# Side-chain changes in a minibinder against a Burkholderiales NYN domain-containing protein

The site on this NYN domain-containing protein from Burkholderiales poses a mixed chemical problem. A strand edge offers backbone groups that need hydrogen-bond partners, while the surface around it combines bulky nonpolar side chains, small helical alanines and scattered polar and charged groups.

Target sequence: MQNPFITAPRLAVLIDAENISPAWSAQLMAQVAERGAATIRRAYADWTSPYLASWKKPLNALAIRPCQQFNYTRRKNATDSALIMDAMELLHARERRVDGFCIVSSDSDYTGLAGRIREQGLLIYGYGKQDTAASFVAACHAFMFLDAATDAVAHMD

Starting binder sequence: GDFMVIDFSSDNMDTEERRERYKRMLRKAEAELASGSAGRRRSKSSRRRRRTLRKIIKVLRIKLAQ

Modelled complex:
Amino acid sequence: MQNPFITAPRLAVLIDAENISPAWSAQLMAQVAERGAATIRRAYADWTSPYLASWKKPLNALAIRPCQQFNYTRRKNATDSALIMDAMELLHARERRVDGFCIVSSDSDYTGLAGRIREQGLLIYGYGKQDTAASFVAACHAFMFLDAATDAVAHMD
Amino acid sequence: GDFMVIDFSSDNMDTEERRERYKRMLRKAEAELASGSAGRRRSKSSRRRRRTLRKIIKVLRIKLAQ
Repeated sequence: MQNPFITAPRLAVLIDAENISPAWSAQLMAQVAERGAATIRRAYADWTSPYLASWKKPLNALAIRPCQQFNYTRRKNATDSALIMDAMELLHARERRVDGFCIVSSDSDYTGLAGRIREQGLLIYGYGKQDTAASFVAACHAFMFLDAATDAVAHMD
Repeated sequence: GDFMVIDFSSDNMDTEERRERYKRMLRKAEAELASGSAGRRRSKSSRRRRRTLRKIIKVLRIKLAQ
């Protein structure tokens, strides 16, 4: 139970939607809510892609802002660059609106971002698959493995 | 279902207590991985669980090297 004299941490939830299935989105947001208030919710992708059509309903239902990034090349880097730029802007804003970040992706490029967030004394939580770089997982205050929960017979206790 | 979580947020533990906690977590993960490889029928979820345990072990070794 939180101390009644402090508010829950305000969290920016930043989702690299190009490599995360929308099937996990509702449970993901429920798990984020256990850590704090998700006051900023953004998903980064080329939303002109028909392969991302299944995100349409979750984006609306979960009030996640679709942040458009055109894929001018076939390589992945445009969306993670946009995510990182937004995170840095939020982190260094004159009037900071967040107490931490929830980064949803399997991309190891976020290790440096996690380090910068920790240098500012803020929270960093990670959410991704087991192929996530160990360096990023180690840099987070906590990490949740999304794909390890699909085992109907698995008990974590 | 429930997701596997690793949580490094050790409330007010001193450095030695935190390292001992990580060592215990490491030993438990290693023991679980070893017992799971004892010839049991392999399912898709069992393979994913073992891959996740290997990742956790690697991460704990990184934390302990710091």

In the 66-residue starting design, a short strand and its flanking loops pair with the backbone of target His141, Phe143 and Phe145. The binder's second helix lies across target Ala134, Val137, Ala138 and Phe145. All structures, gains, losses and neutral effects described here are computed, not measured.

Each mutant is compared with the template, the best design up to that point. Target residues are labelled as such, and all others belong to the binder.

(1) Val5Ile/Ser45Thr/Lys55Glu/Ile62Val is a much poorer predicted binder than the starting design. Glu55 loses the lysine's hydrogen bond to the backbone of target Thr132 and its packing against target Phe145, while Val62 loses hold of target Ala134 and Ala138. Ile5 still meets target Met144, and Thr45 reaches target Asp131. The binder also shifts, making and breaking other contacts, so the charge reversal at position 55 is only one possible cause.

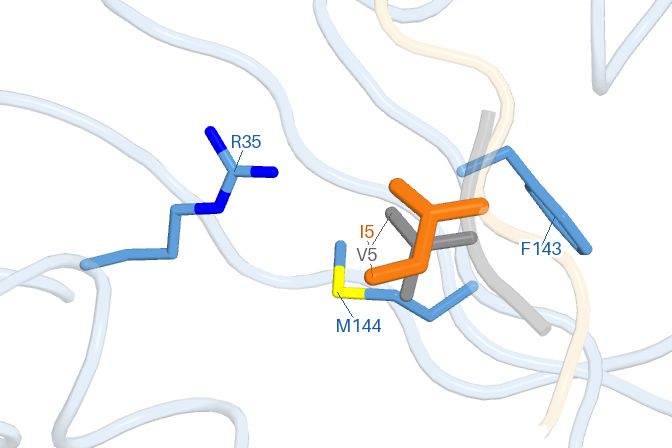
Val5Ile is shown with the old side chain in gray, the new one in orange, and target Arg35, Phe143 and Met144 in blue. Here and below, any dashes link polar atoms that lie close in one sampled model; the text counts only contacts that most of the models share.

(2) Phe8Leu is predicted to be beneficial. This loop residue keeps its backbone hydrogen bond with target His141, but its packing moves from that histidine to target Ala138. Nearby, Ile6 gains contact with target Phe145. The smaller aliphatic side chain may fit against the target helix more easily than the ring does, letting the strand settle. This mutant becomes the template.

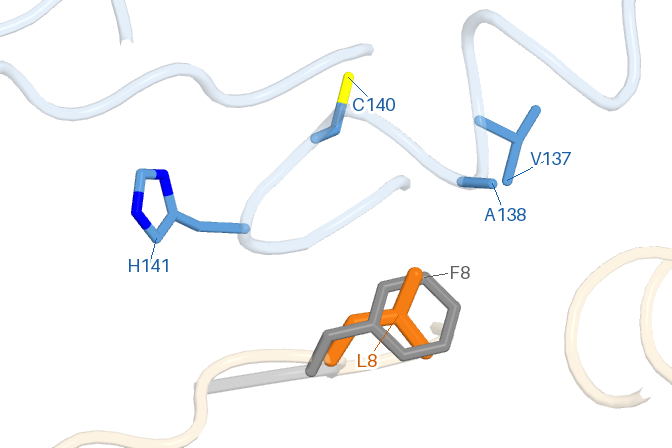
Phe8Leu is shown with target Val137, Ala138, Cys140 and His141.

(3) Asp2Gly is predicted to be neutral. The aspartate, in the N-terminal loop, only grazes the target, whereas glycine forms a backbone hydrogen bond with target Thr150. The cost of ordering a more flexible residue may offset that bond. The template is unchanged.

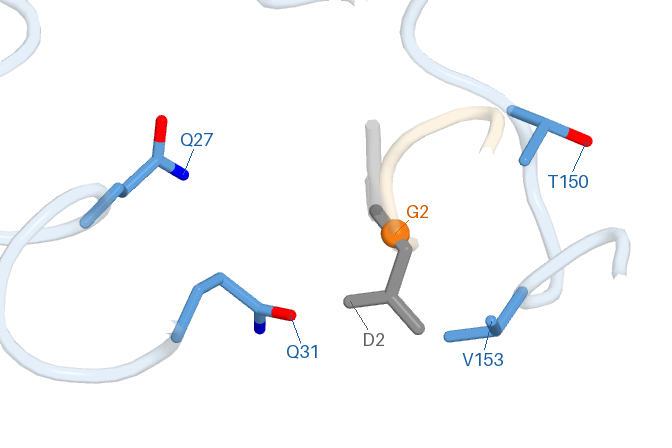
Asp2Gly is shown with target Gln27, Gln31, Thr150 and Val153.

(4) Lys63Leu is expected to reduce affinity. Near the end of the second helix, lysine both rests against target Ala138 and hydrogen-bonds to its backbone. Leucine preserves only the packing, and Ile6 loses contact with target Phe145. A side-chain donor appears useful here, and Lys63 stays.

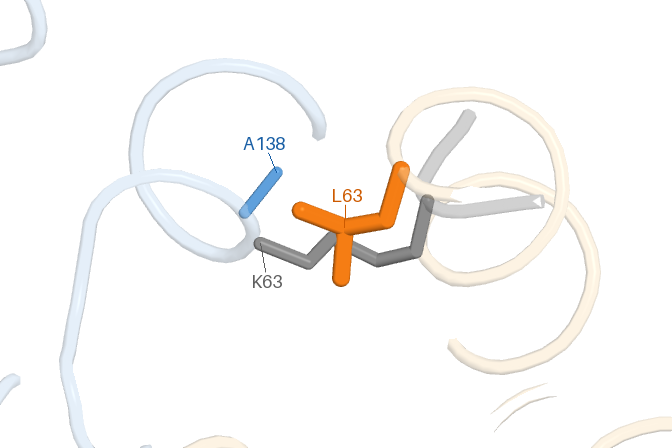
Lys63Leu is shown beside target Ala138.

(5) Ile6Val/Lys28Leu/Arg48Tyr/Lys58Arg is predicted to be strongly deleterious. Val6 remains paired with target Phe143 but no longer reaches target Phe145, and position 48 trades target Asp147 for target Ala148. Arg58 keeps the contact with target Ala134, while Leu28, in the first helix, loses a marginal one with target Val153. Lys55 also loses a hydrogen bond to the backbone of target Gln130. These losses may add up, but no single change can be blamed.

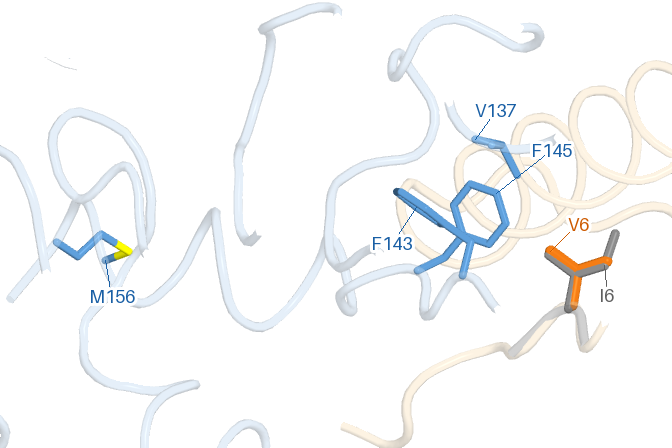
Ile6Val is shown with target Val137, Phe143, Phe145 and Met156.

(6) Val5Thr/Arg21Tyr/Ile56His/Ile62Val gives a far poorer predicted binder. No reliable bound arrangement emerges, so the new contacts are unknown. In the template, Val5 covers target Met144, Ile56 covers target Phe145, Ile62 meets the target's helical alanines, and Arg21 is peripheral. Placing more polar side chains at two hydrophobic contacts is a plausible cause.

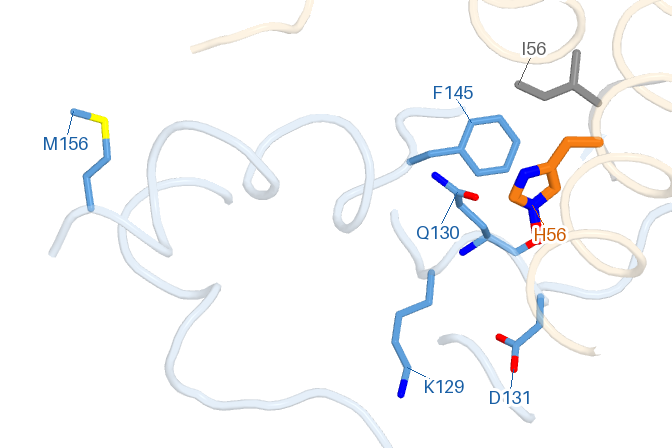
Ile56His is shown with target Gln130, Asp131, Phe145 and Met156.

(7) Asp2Glu/Phe3Leu/Leu8Met/Lys28Gln is expected to reduce affinity. Glu2 gains hydrogen bonding with target Thr150, and Met8 reaches target Val137 while retaining the leucine's contacts. Leu3 loses the ring's contact with target Phe145, and Gln28 stays at the fringe of the interface. The contacts do not readily explain the decline, and none of the changes is kept.

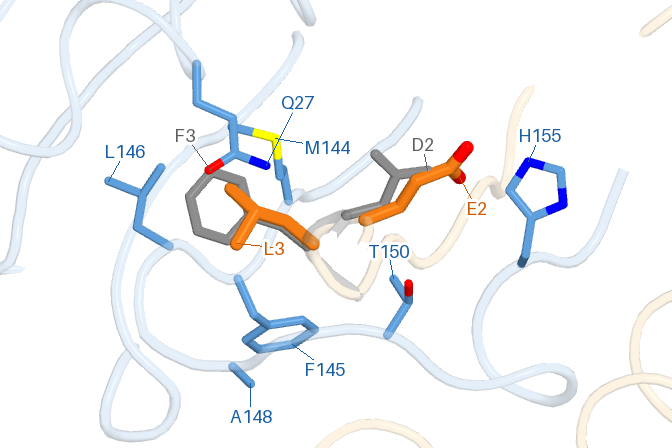
Phe3Leu and Asp2Glu are shown with target Gln27, Met144, Phe145, Leu146 and Thr150.

(8) For Phe3Leu/Asp7Ile/Leu8Tyr/Lys58Ile, the predicted effect is strongly deleterious. The binder cannot be placed with confidence. Isoleucine cannot reproduce the salt bridge between Asp7 and target Arg35, and tyrosine returns a ring to position 8, where leucine outperforms phenylalanine. Either could contribute, as could altered packing at positions 3 and 58.

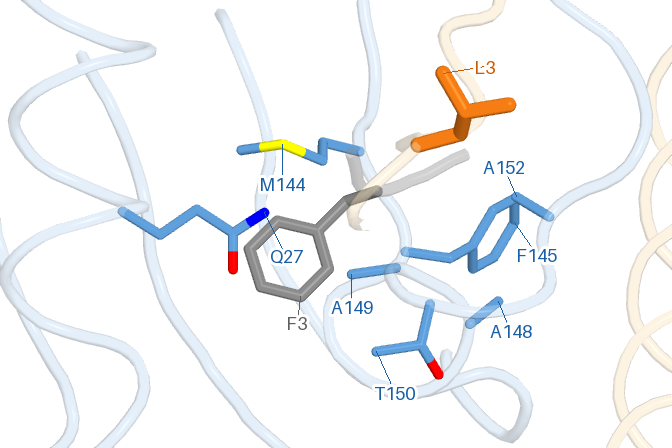
Phe3Leu is shown with target Gln27, Met144, Phe145 and Ala148.

(9) Ile6Val alone is predicted to be neutral. Valine keeps the backbone hydrogen bond with target Phe143 and lies against both target Phe143 and Phe145, although Arg48 loses contact with target Asp147. Either β-branched residue seems to suit this strand position, so this change by itself does not account for mutant 5. The template retains Ile6.

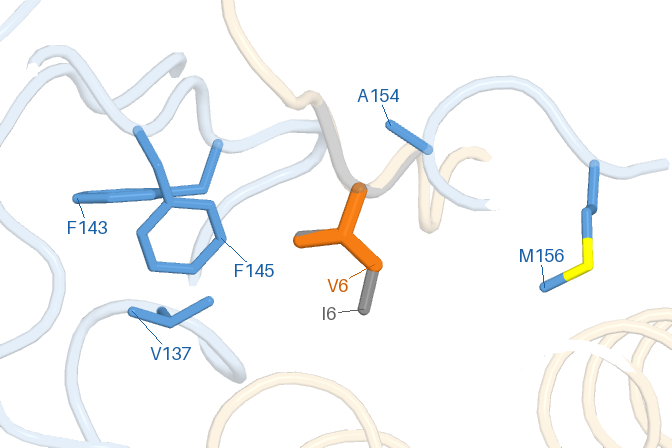
Ile6Val is shown with target Val137, Phe143, Phe145 and Ala154.

(10) Lys44Arg is expected to leave affinity about the same. Neither side chain makes a lasting target contact from this part of the second helix, and the charge is conserved. A new contact between Arg21 and target Asp157 brings no evident benefit, and the change is not adopted.

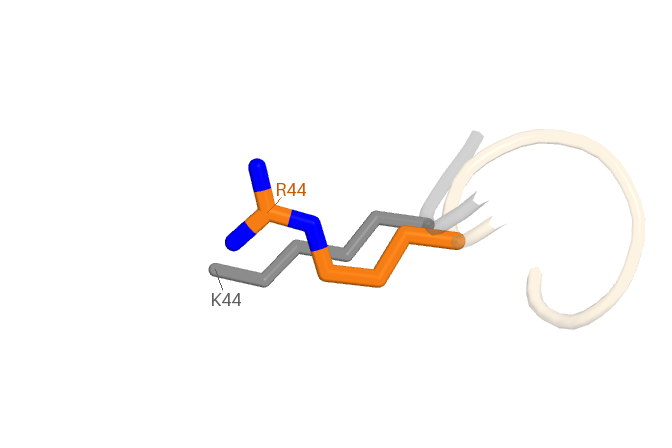
Lys44Arg is shown with no target residue near enough to be drawn.

(11) The predicted effect of Leu53His is neutral. Position 53 lies in the second helix next to the interfacial Thr52, yet neither leucine nor histidine engages the target steadily. That probably explains why a more polar residue is tolerated. The template keeps Leu53.

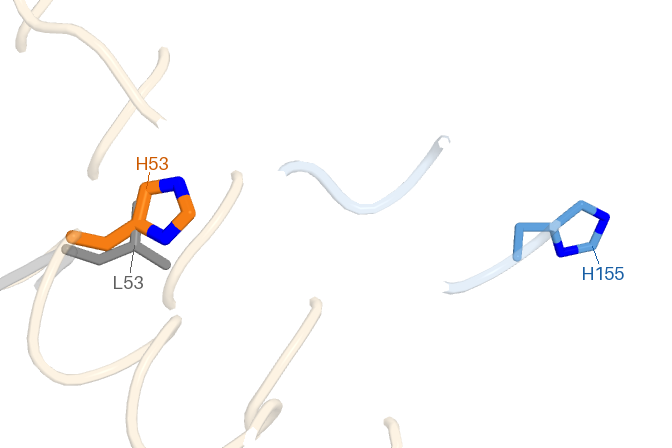
Leu53His is shown with target His155.

(12) Ile6Trp is expected to reduce affinity sharply. Isoleucine sits in the paired strand against target Phe143 and Phe145, and with tryptophan no dependable complex is obtained. Since valine is tolerated, the likely problem is bulk: an indole may not fit against these rings while the backbones stay close enough to pair.

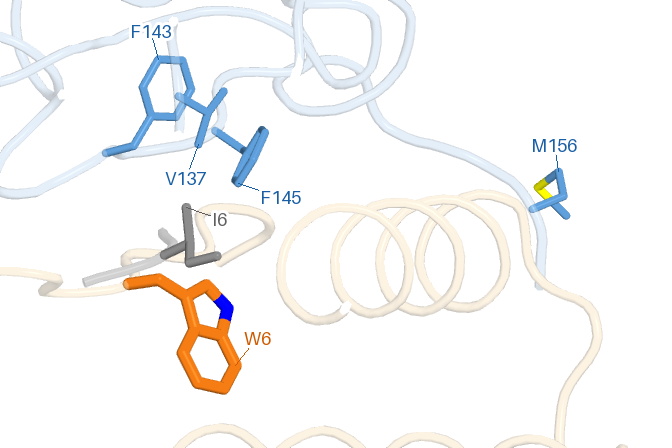
Ile6Trp is shown with target Val137, Phe143, Phe145 and Met156.

(13) Gly1Ser/Phe3Leu/Met25Ala/Val59Asp is a much poorer predicted binder. Its position on the target is uncertain. In the template, Gly1 and Phe3 meet target Gln27, Met25 only brushes target Asp157, and Val59 nestles among target Ala134, Val137 and Ala138. Burying a carboxylate in that nonpolar patch should be costly, which makes Val59Asp the leading suspect, although it is not tested alone.

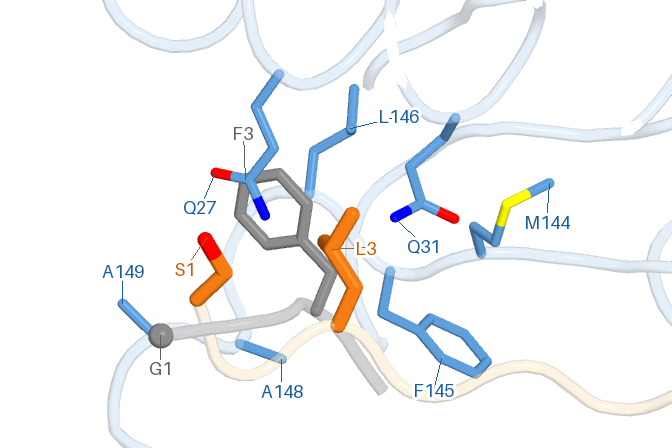
Phe3Leu and Gly1Ser are shown with target Gln27, Gln31, Met144 and Leu146.

(14) Ile62Leu is predicted to be neutral. Leucine keeps the contact with target Ala134 and gives up the one with target Ala138. This end of the helix apparently allows some variation in aliphatic shape. Ile62 remains in the template.

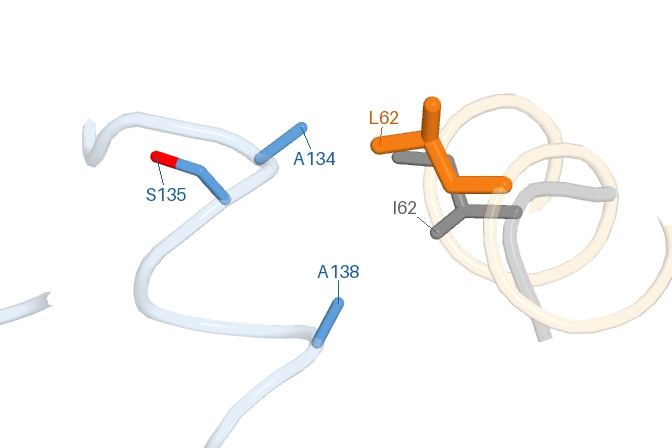
Ile62Leu is shown with target Ala134, Ser135 and Ala138.

(15) Asp7Lys/Lys28Val/Glu32Gln/Lys58Pro is predicted to be highly deleterious. There is no trustworthy bound structure, but the template suggests two reasons. Lys7 puts a positive charge where aspartate pairs with target Arg35, and Pro58 may distort the helix where it meets target Ala134. Positions 28 and 32 have little or no target contact to lose.

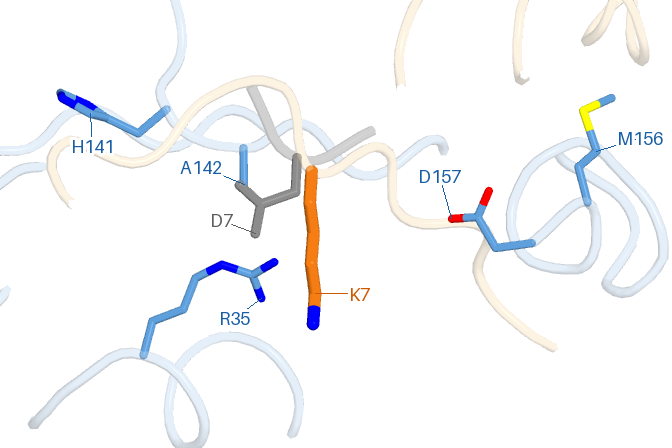
Asp7Lys is shown with target Arg35, His141 and Ala142.

(16) Asp2Ile/Phe3Ile/Val59Phe/Ile62Ala is expected to reduce affinity greatly. Its binding mode is unresolved. Phenylalanine may be too large for the place Val59 occupies against the target helix, while Ala62 may be too short to reach target Ala134 and Ala138. The effects of the two N-terminal changes cannot be separated from these.

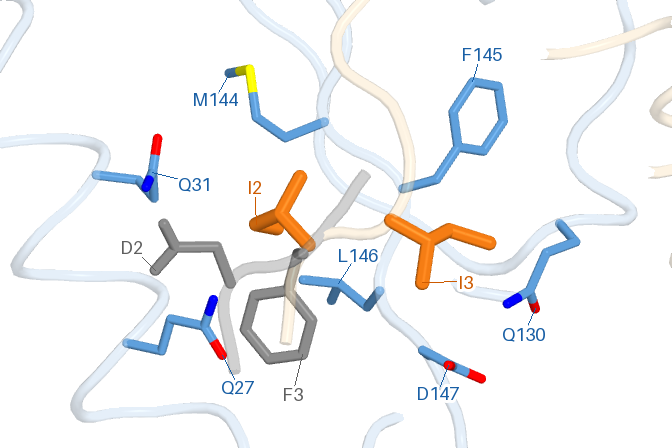
Phe3Ile and Asp2Ile are shown with target Gln27, Gln31, Met144 and Leu146.

(17) Phe3Leu alone has a neutral predicted effect. Leucine retains packing with target Gln27, Met144 and Leu146 and loses only target Phe145. An aromatic ring thus seems dispensable here, and the declines of mutants 7, 8 and 13 probably involve their other changes. The template keeps Phe3.

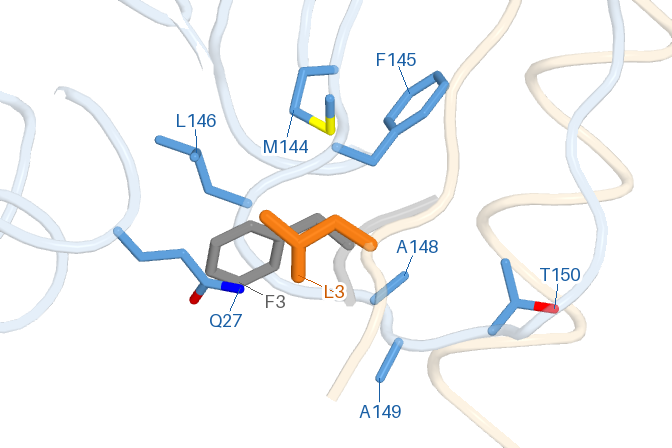
Phe3Leu is shown with target Gln27, Met144, Phe145 and Leu146.

(18) Gly1Gln/Asp2Gly/Arg48Ile/Ile56Met is expected to enhance affinity. Gln1 gives up a backbone hydrogen bond to target Gln27, while Gly2 forms one with target Thr150. In the second helix, Ile48 keeps contact with target Asp147 and adds target Ala148, and Met56 stays on target Phe145 while extending to target Met156. Because Asp2Gly alone is neutral, broader nonpolar packing by the helix is a reasonable explanation, though no one change can be credited. All four enter the template.

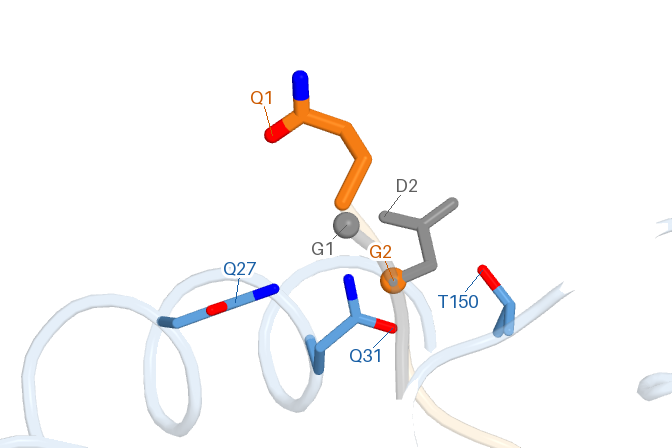
Asp2Gly and Gly1Gln are shown with target Gln27, Gln31 and Thr150.

(19) Phe3Met/Arg49Tyr/Met56Lys/Val59Ile is a far poorer predicted binder than the new template. Lys56 loses the contacts with target Phe145 and Met156, and Met3 no longer meets target Met144. Ile59, Lys58 and Ile62 all lose target Ala134, and Lys63 loses its packing with target Ala138. New contacts, including Tyr49 with target Thr150, do not compensate. A charge at position 56 and extra bulk at 59 may together loosen the helix from the target.

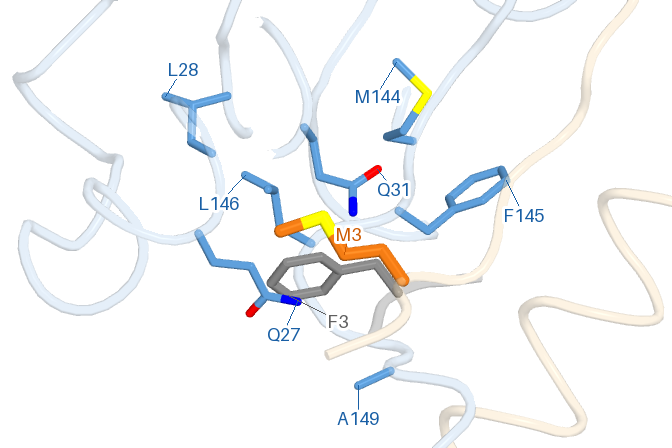
Phe3Met is shown with target Gln27, Gln31, Met144 and Leu146.

The best design overall is mutant 18, which carries Gly1Gln/Asp2Gly/Phe8Leu/Arg48Ile/Ile56Met relative to the start. It is a much better predicted binder than the starting design, and its interface is modelled with confidence.

Final binder sequence: QGFMVIDLSSDNMDTEERRERYKRMLRKAEAELASGSAGRRRSKSSRIRRRTLRKMIKVLRIKLAQ

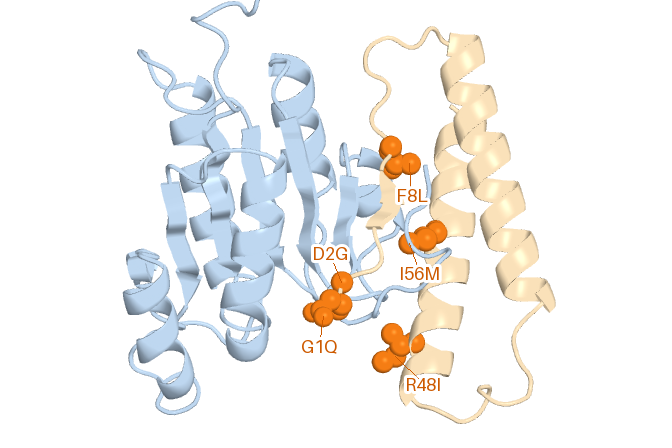
The final complex is shown with the target in pale blue, the binder in pale orange, and side chains that differ from the start as orange spheres.

Against this target, the predictions favor a binder that pairs its backbone with the strand edge, through positions 4, 6, 8 and 9, and covers the adjacent surface with moderately sized hydrophobic side chains. Position 6 accepts isoleucine or valine against target Phe143 and Phe145, position 8 prefers leucine to phenylalanine, and position 3 accepts either phenylalanine or leucine. Val5 covers target Met144, and Asp7 supplies the countercharge to target Arg35.

Along the second helix, the favored design has nonpolar Ile48 and Met56, a compact Val59 against the target's alanines, and isoleucine at 62, where leucine is also tolerated. Lys55 and Lys63 donate hydrogen bonds to the target backbone. Single changes argue against tryptophan at position 6 and against replacing the Lys63 donor with leucine. Less directly, the combined changes argue against charge reversal at 7 or 55, polar or charged residues at 56 and 59, added bulk at 59, and proline within the contacting helix.